Designing a minibinder against an archaeal EAL domain protein

The target is an EAL domain-containing protein from Archaea, possibly just one domain of it. Its site consists mostly of loops, with some helix and strand residues alongside.

The target sequence is: MTVMGVRGCISDMGQFLGKVSAIEKRSSATVQFFRADRIFGAVHLESAAEKAIRAMESGRAMSRTLGMEIMLYAAAERQTSEALRKLGIAKGMTEMALVIVGSITGEEVLKALDLERDDSVLESGGKDYSIFGISQAEIDMIGEPKIPELVLERIAISELER

The starting design, a minibinder of 94 residues, is: MITLKKTDNGIHAYRNGEKIGILMIFEDDDDGGLMAYIRIKKDGKSVRVKTKKAYPSEKEAIKELIKLLKKRLKKADKKEKELIKIAIEVLELL

Backbone model:
């Protein structure tokens, strides 16, 4: 699997998602995008994707596709509408994260969608961690470099409650 | 010489046959005005600017991109200045 941060601009959602769907179909791959400002390190998406893959393989997935299952785990949600509200991309966004599961390379995806790789958008500093119920007091105690660990804890708790 | 080509996802800019950038102009969902975004890339480095609000016309949105680029030019290093100047040149062709 490949996890990366990217920069670009979504000028039309239908067109963008149509291009993503075409890539997935011709490559038999999953390509799932997330708003970068609510992703807390590459480990956030790596963990979500690993859990989603296991859920799909074991017949325990809550969604019909691997991409949406990754979205559910990454958002710590059980309903697709809530996960999309938390982490979904939108028109005009310029900073995104993505997960690729399959044989297509990150370079091929970037070229097809006119995006540039920039993993700095994955960095957790200065982001709204309150979306995961993480308080400023928790951050003050642990430090900003450990925010991804708190997000992983929320995902683990959400998984136990499934 | 910079040449421009309209595509399905924006206006692509070329220099000596090489794609160097993209300009996107699109409607804002909330108030129906126009947003604009430009990226210029050369030698592995990029300059990217997007308007922060919608404007009543394409021309006004482009003027705002130029204004933002000129502000950034004042603090830019040598390589960034080169990219900014290219971006302004592309926008002035429109």
């Amino acid at each position: 699997m490949t996890v990366m941060g990217v920069r670009g601009c979504i000028s039309d959602m239908g067109q963008f998602l149509g291009k993503v769907s075409a890539i997935e179909k011709r490559s038999s791959a999953t390509v799932q995008f997330f708003r970068a400002d609510r992703i807390f390190g590459a480990v956030h998406l790596e963990s979500a994707a690993e859990k989603a893959i296991r859920a799909m393989e074991s017949g325990r997935a809550m969604s019909r596709t691997l991409g949406m299952e990754i979205m559910l785990y990454a958002a710590a949600e059980r309903q697709t509408s809530e996960a999309l509200r938390k982490l979904g991309i939108a028109k005009g966004m310029t900073e995104m994260a993505l997960v690729i599961v399959g044989s297509i390379t990150g370079e091929e995806v970037l070229k097809a969608l006119d995006l540039e790789r920039d993993d700095s958008v994955l960095e957790s500093g200065g982001k709204d961690y309150s979306i995961f119920g993480i308080s400023q007091a928790e951050i003050d105690m642990i430090g900003e470099p450990k925010i991804p660990e708190l997000v992983l804890e929320r995902i683990a708790i959400s998984e136990l409650e499934r | 010489m910079i040449t421009l080509k309209k595509t399905d996802n924006g206006i692509h800019a070329y220099r000596n046959g090489e794609k160097i950038g993209i300009l996107m102009i699109f409607e804002d969902d909330d108030d129906g005005g126009l947003m604009a975004y430009i990226r210029i890339k050369k030698d592995g480095k990029s300059v990217r600017v997007k308007t922060k609000k919608a404007y009543p016309s394409e021309k006004e949105a482009i003027k705002e991109l130029i204004k933002l680029l000129k502000k950034r030019l004042k603090k830019a290093d040598k390589k960034e200045k080169e990219l900014i100047k290219i971006a302004i040149e592309v926008l002035e062709l429109l």

All structures and binding effects here are computed; none is measured. Each mutant is made from, and compared with, the best design so far, called the incumbent.

The binder's Asn9, in a loop, hydrogen-bonds to the target's Asp114. Does changing asparagine 9 to histidine give a better, worse or equivalent binder? A far worse one, by prediction. No reliable bound arrangement emerges, so the reason is uncertain, but the bulkier ring may be unable to reproduce the amide's bond. The starting design stays.

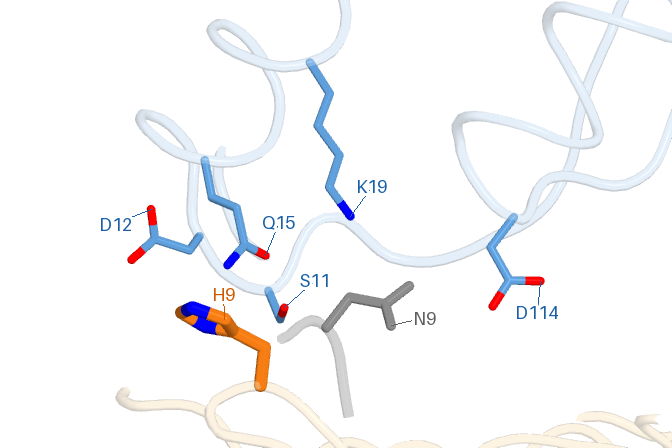
Asparagine 9 to histidine is overlaid on the earlier pose, with the old side chain gray, the new one orange, and target residues including Ser11, Gln15 and Asp114 blue. These views use one predicted model apiece and draw its polar contacts as dashes; a bond that most other predictions lack is treated as absent in the text.

Binder loop residue Asp29 forms a salt bridge with target Lys91, while Arg39, on the binder's fourth strand, hydrogen-bonds to the target backbone at Asp114 and rests against Glu116. If the incumbent acquires aspartate 29 to asparagine and arginine 39 to lysine, which way does binding move? Steeply downward, the prediction says, with no trustworthy complex. Asparagine lacks the charge and lysine the forked guanidinium tip, and either loss could be responsible.

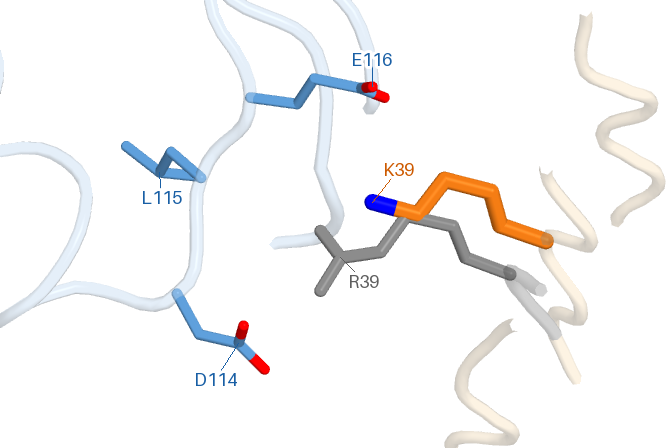
Arginine 39 to lysine appears with target Asp114, Leu115 and Glu116.

What happens when that same arginine, beside target Asp114 and Glu116, is replaced alone, as arginine 39 to isoleucine? Predicted binding falls sharply, and the binder's placement becomes uncertain. A short hydrophobic side chain cannot donate a hydrogen bond and probably suits this acidic patch poorly.

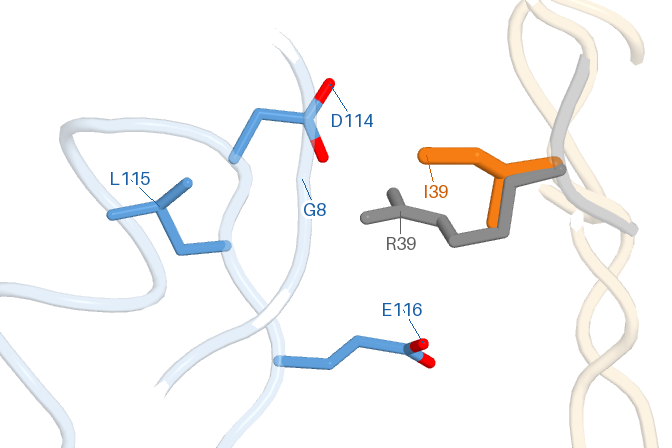
Arginine 39 to isoleucine is overlaid on the earlier pose, near target Gly8, Asp114, Leu115 and Glu116.

On the binder's third strand, Lys19 pairs with target Asp114, and Phe26 lies against target Cys9, Ser11, Lys91 and Gly92. Does a mutant with lysine 19 to glutamate and phenylalanine 26 to histidine beat the incumbent? No, it is predicted to be much poorer, with no dependable docking. Glutamate may repel the target's aspartate, and the smaller, more polar ring may fit less snugly, but their effects cannot be separated.

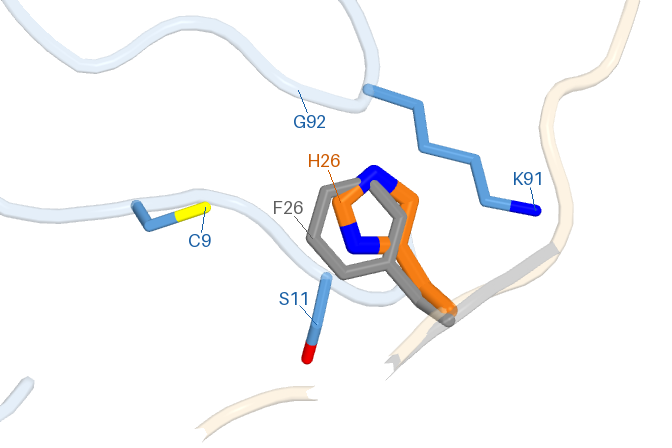
Phenylalanine 26 to histidine is overlaid on the earlier pose, facing target Cys9, Ser11, Lys91 and Gly92.

Ser46, on the binder's fifth strand, hydrogen-bonds to target Glu116. Is serine 46 to glutamate better, worse or equivalent? Far worse, as computed, and no convincing complex forms. The replacement exchanges a hydrogen-bond donor for a negative charge that probably repels the target's glutamate.

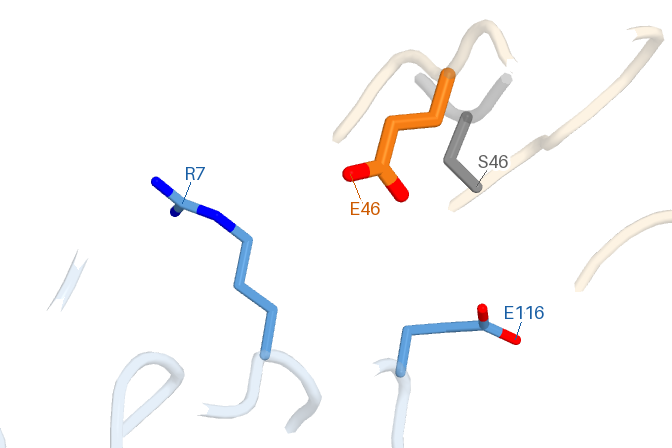
Serine 46 to glutamate appears with target Arg7 and Glu116.

Glu27, on the binder's third strand, makes a backbone hydrogen bond with target Lys91. Where would glutamate 27 to tyrosine take binding? A long way down, in the prediction, leaving the binding mode unresolved. The backbone contact does not explain this, since tyrosine could make it too, though losing a negative charge near the lysine might matter.

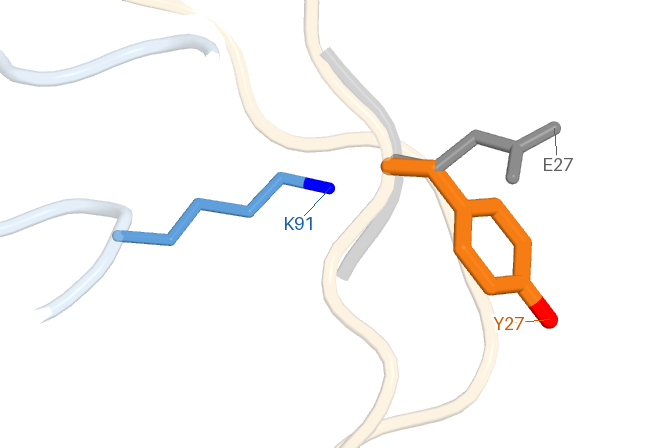
Glutamate 27 to tyrosine is overlaid on the earlier pose beside target Lys91.

His12, on the binder's second strand, only grazes target Asp114, while binder Phe26 covers target Cys9, Ser11, Lys91 and Gly92. What happens with histidine 12 to leucine plus phenylalanine 26 to tryptophan? Binding is expected to go down. Tryptophan covers the same residues, but leucine finds no lasting partner, and binder Asn9 loses its bond to target Asp114. That loss may account for the decline, although either replacement could cause it.

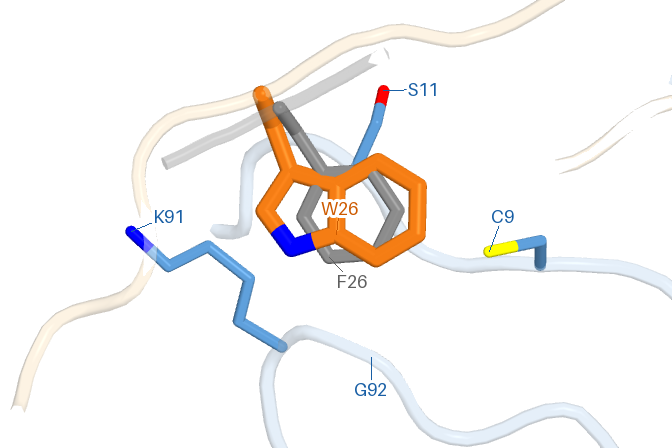
Phenylalanine 26 to tryptophan appears with target Cys9, Ser11, Lys91 and Gly92.

Binder Phe26 and Glu27 both meet target Lys91, one by packing and the other by a backbone bond. Is the version with phenylalanine 26 to tyrosine and glutamate 27 to threonine a better binder? No, it is modelled as far poorer and cannot be placed reliably. The added ring hydroxyl may be hard to accommodate, or the glutamate's charge may be missed. The starting design remains the incumbent.

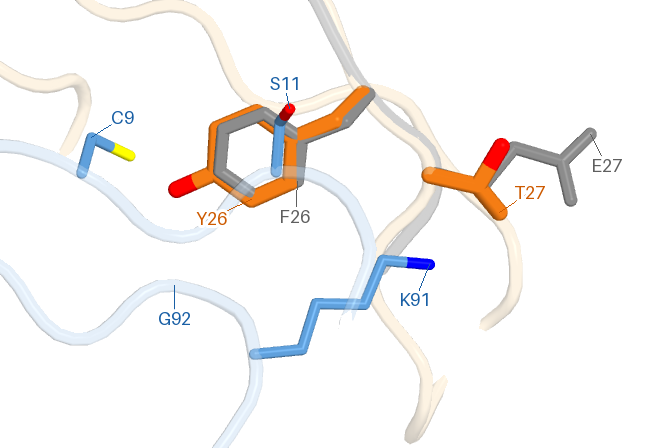
Phenylalanine 26 to tyrosine and glutamate 27 to threonine are overlaid on the earlier pose, with target Cys9, Ser11, Lys91 and Gly92.

Arg48, on the binder's fifth strand, forms a salt bridge with target Glu116 and lies against the similarly positive target Arg7. Is arginine 48 to aspartate better, worse or equivalent? Better, by prediction, and this mutant becomes the incumbent. Asp48 stays against target Arg7 and now forms a salt bridge with it. Elsewhere, binder Asp29 settles against target Lys91, and binder Lys50 against target Thr94. Turning repulsion into attraction apparently outweighs giving up the old bridge.

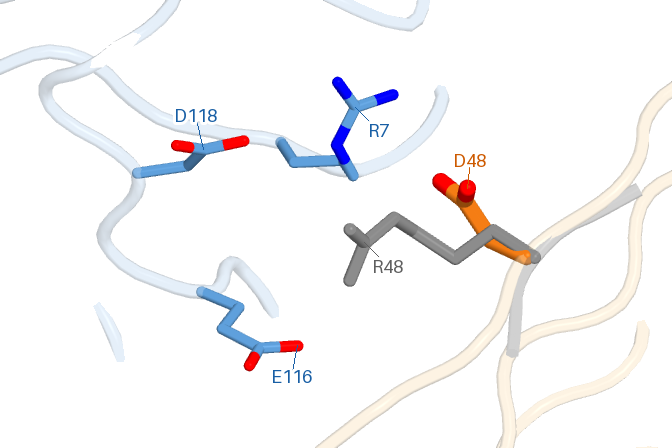
Arginine 48 to aspartate appears with target Arg7, Glu116 and Asp118.

Binder His12 brushes target Asp114, and Met24, on the binder's third strand, leans on target Cys9 and Ser11. If the incumbent takes on histidine 12 to lysine and methionine 24 to glutamine, which way does binding move? Strongly upward, as computed, and both replacements join Asp48 in the new incumbent. Lys12 forms a salt bridge with target Asp114. Gln24 remains against target Ser11 and hydrogen-bonds to it and to the backbone of target Cys9, while binder Asn9 also gains a bond to that serine. Both new side chains seem to give polar target groups matching partners, but neither can be credited alone.

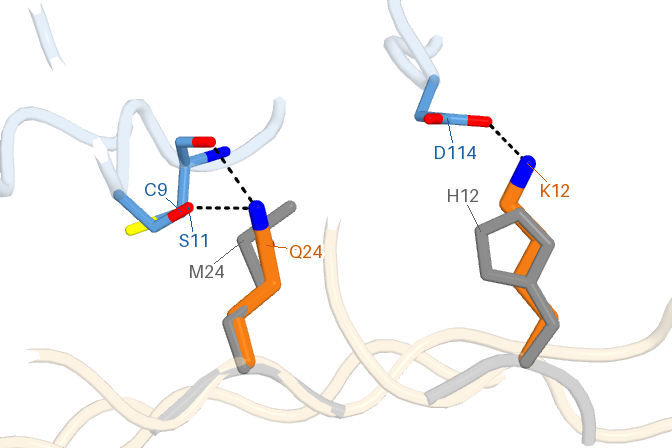
Methionine 24 to glutamine and histidine 12 to lysine appear with target Cys9, Ser11 and Asp114.

Tyr37, on the binder's fourth strand, lies across target Gly8, Cys9 and Thr94. What does tyrosine 37 to leucine do? Predicted binding drops steeply, with no well-defined complex. Glycine leaves the target backbone exposed, and a broad, flat ring probably covers it better than a branched side chain.

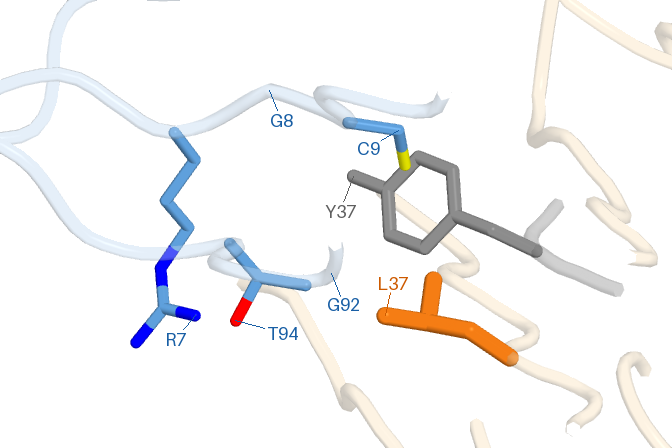
Tyrosine 37 to leucine appears with target residues including Gly8, Cys9 and Thr94.

Lys50, on the binder's fifth strand, hydrogen-bonds to the backbone of target Gly92. Does lysine 50 to glutamine improve on the incumbent? No, it is a poorer binder in the prediction. Glutamine keeps the bond and also touches target Thr94, so the contacts do not explain the decline.

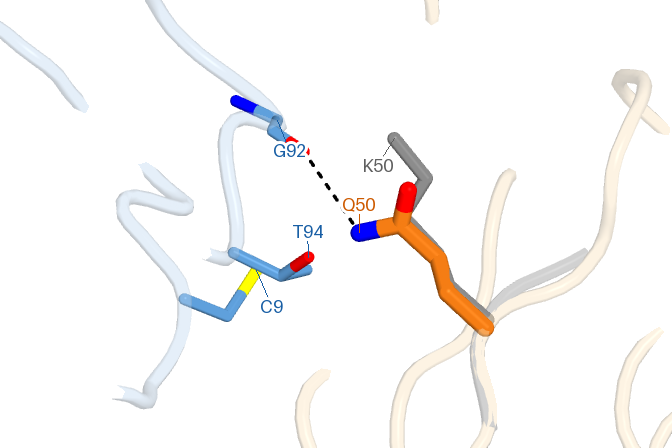
Lysine 50 to glutamine appears with target Cys9, Gly92 and Thr94.

Binder Glu27 has its backbone bond to target Lys91, and binder Asp48 its salt bridge with target Arg7. Is glutamate 27 to methionine with aspartate 48 to proline better, worse or equivalent? Far worse, as modelled. Met27 keeps the backbone bond and binder Tyr37 gains a hydrogen bond to the backbone of target Gly8, but Pro48 hardly reaches the arginine. The lost bridge, proline's poor fit in a strand and the missing charge at position 27 could each contribute.

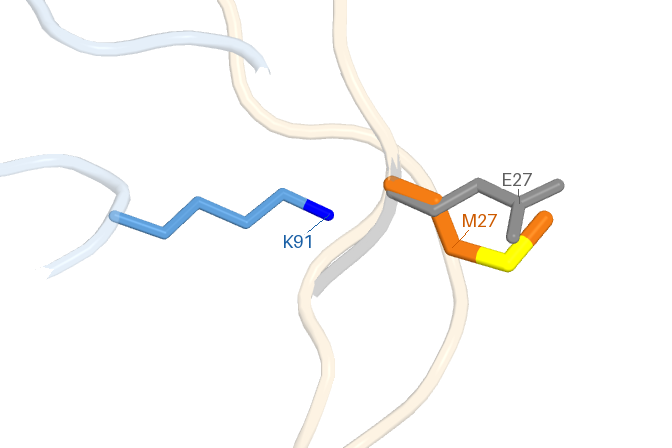
Glutamate 27 to methionine appears with target Lys91.

Binder Lys19 still pairs with target Asp114, and binder Phe26 spans the target loops around Cys9 and Gly92. Where would lysine 19 to tyrosine with phenylalanine 26 to serine send binding? Sharply downward, by prediction, with no credible bound position. One replacement removes a charge and the other a large packing surface, and either may be costly.

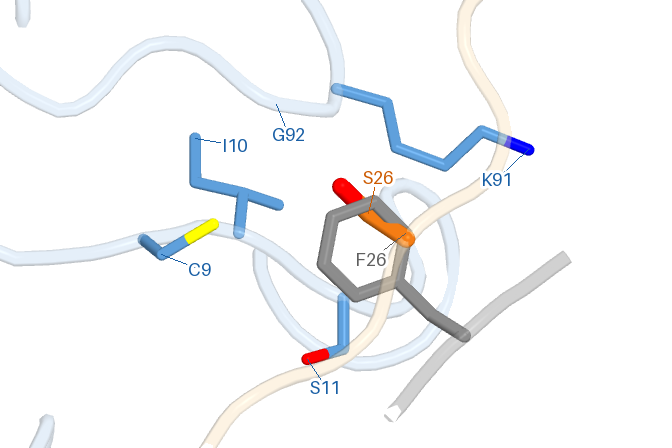
Phenylalanine 26 to serine appears with target Cys9, Ile10, Ser11, Lys91 and Gly92.

Lys59, in the binder's first helix, has no consistent contact with the target. What happens with lysine 59 to glutamate? Computed binding stays about the same, and the incumbent is kept. Glutamate finds no partner either, so the position is probably too remote for its charge to matter.

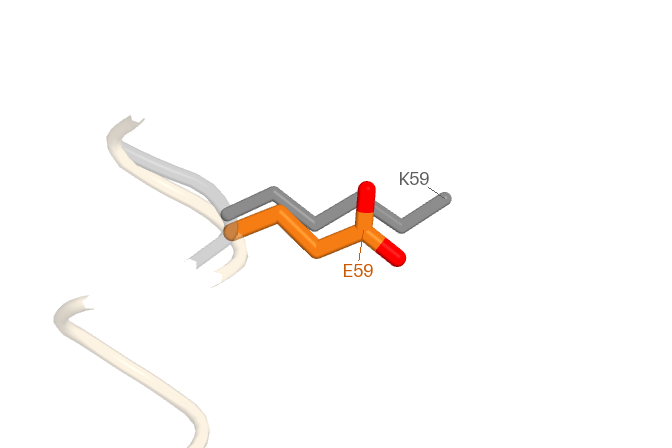
Lysine 59 to glutamate appears with no target residue near enough to draw.

Binder loop residue Asp8 makes a backbone hydrogen bond with target Gln15 and a salt bridge with target Lys19, while binder Tyr37 covers target Gly8, Cys9 and Thr94. Does aspartate 8 to histidine with tyrosine 37 to isoleucine make a better binder? No, the predicted binding is far poorer, and the complex is left uncertain. Leucine at position 37 already suggests that the ring is hard to spare, and losing the aspartate's charge may add to the cost.

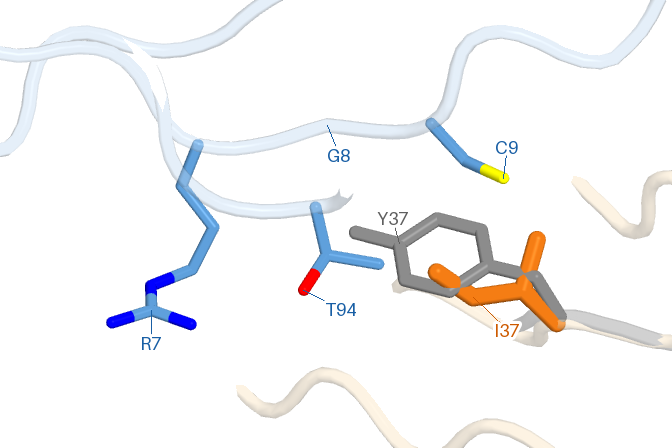
Tyrosine 37 to isoleucine is overlaid on the earlier pose, with target Arg7, Gly8, Cys9 and Thr94.

Binder Phe26 rests on target Cys9, Ser11, Lys91 and Gly92. Is phenylalanine 26 to tryptophan, by itself, better, worse or equivalent? About equivalent, by prediction, and phenylalanine stays. Tryptophan touches the same residues, suggesting that either large, mostly nonpolar ring serves. This points toward histidine 12 to leucine as the trouble in the earlier pairing, although the surrounding design differs.

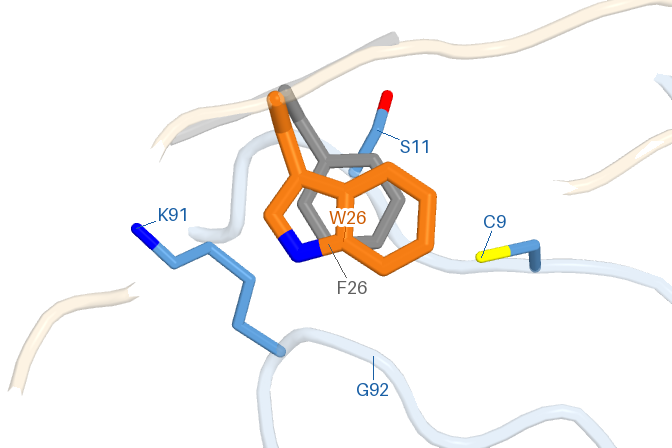
Phenylalanine 26 to tryptophan appears with target Cys9, Ser11, Lys91 and Gly92.

The best design overall carries histidine 12 to lysine, methionine 24 to glutamine and arginine 48 to aspartate. It is predicted to bind far better than the starting design, with a confidently modelled interface.

Its sequence is: MITLKKTDNGIKAYRNGEKIGILQIFEDDDDGGLMAYIRIKKDGKSVDVKTKKAYPSEKEAIKELIKLLKKRLKKADKKEKELIKIAIEVLELL

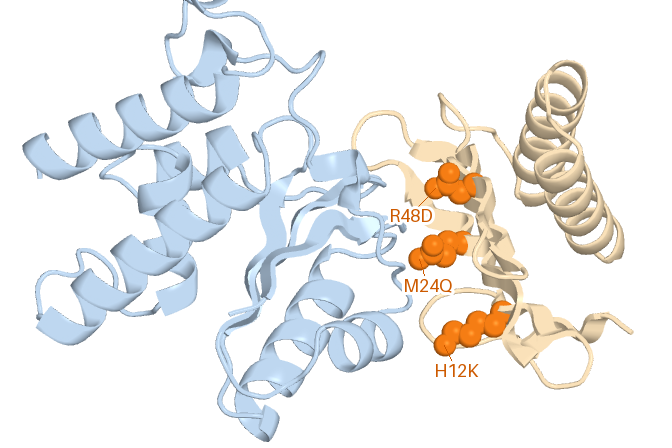
The whole final complex appears with the target pale blue, the binder pale orange, and the side chains that differ from the start as orange spheres.

What does this target want from a binder? The predictions favor aromatic rings against its loops, surrounded by matching charges and hydrogen bonds. That means phenylalanine or tryptophan at binder position 26 and tyrosine at 37. Target Asp114 and Glu116 are met by positive side chains at binder positions 12, 19 and 39, and by hydrogen-bond donors at 9 and 46. Acidic side chains at binder positions 8, 29 and 48 pair with target Lys19, Lys91 and Arg7, respectively. Glutamine at 24, favored together with lysine at 12, bonds to target Cys9 and Ser11. Binder Glu27 and Lys50 also seem worth keeping, though their contacts do not show why.

The predictions argue against placing like charges opposite target Arg7 or Glu116, trading the ring at binder position 37 for a branched side chain, or putting histidine at 9 or isoleucine at 39. Smaller or more polar residues at 26 and proline at 48 also look risky, although each appears only alongside another replacement.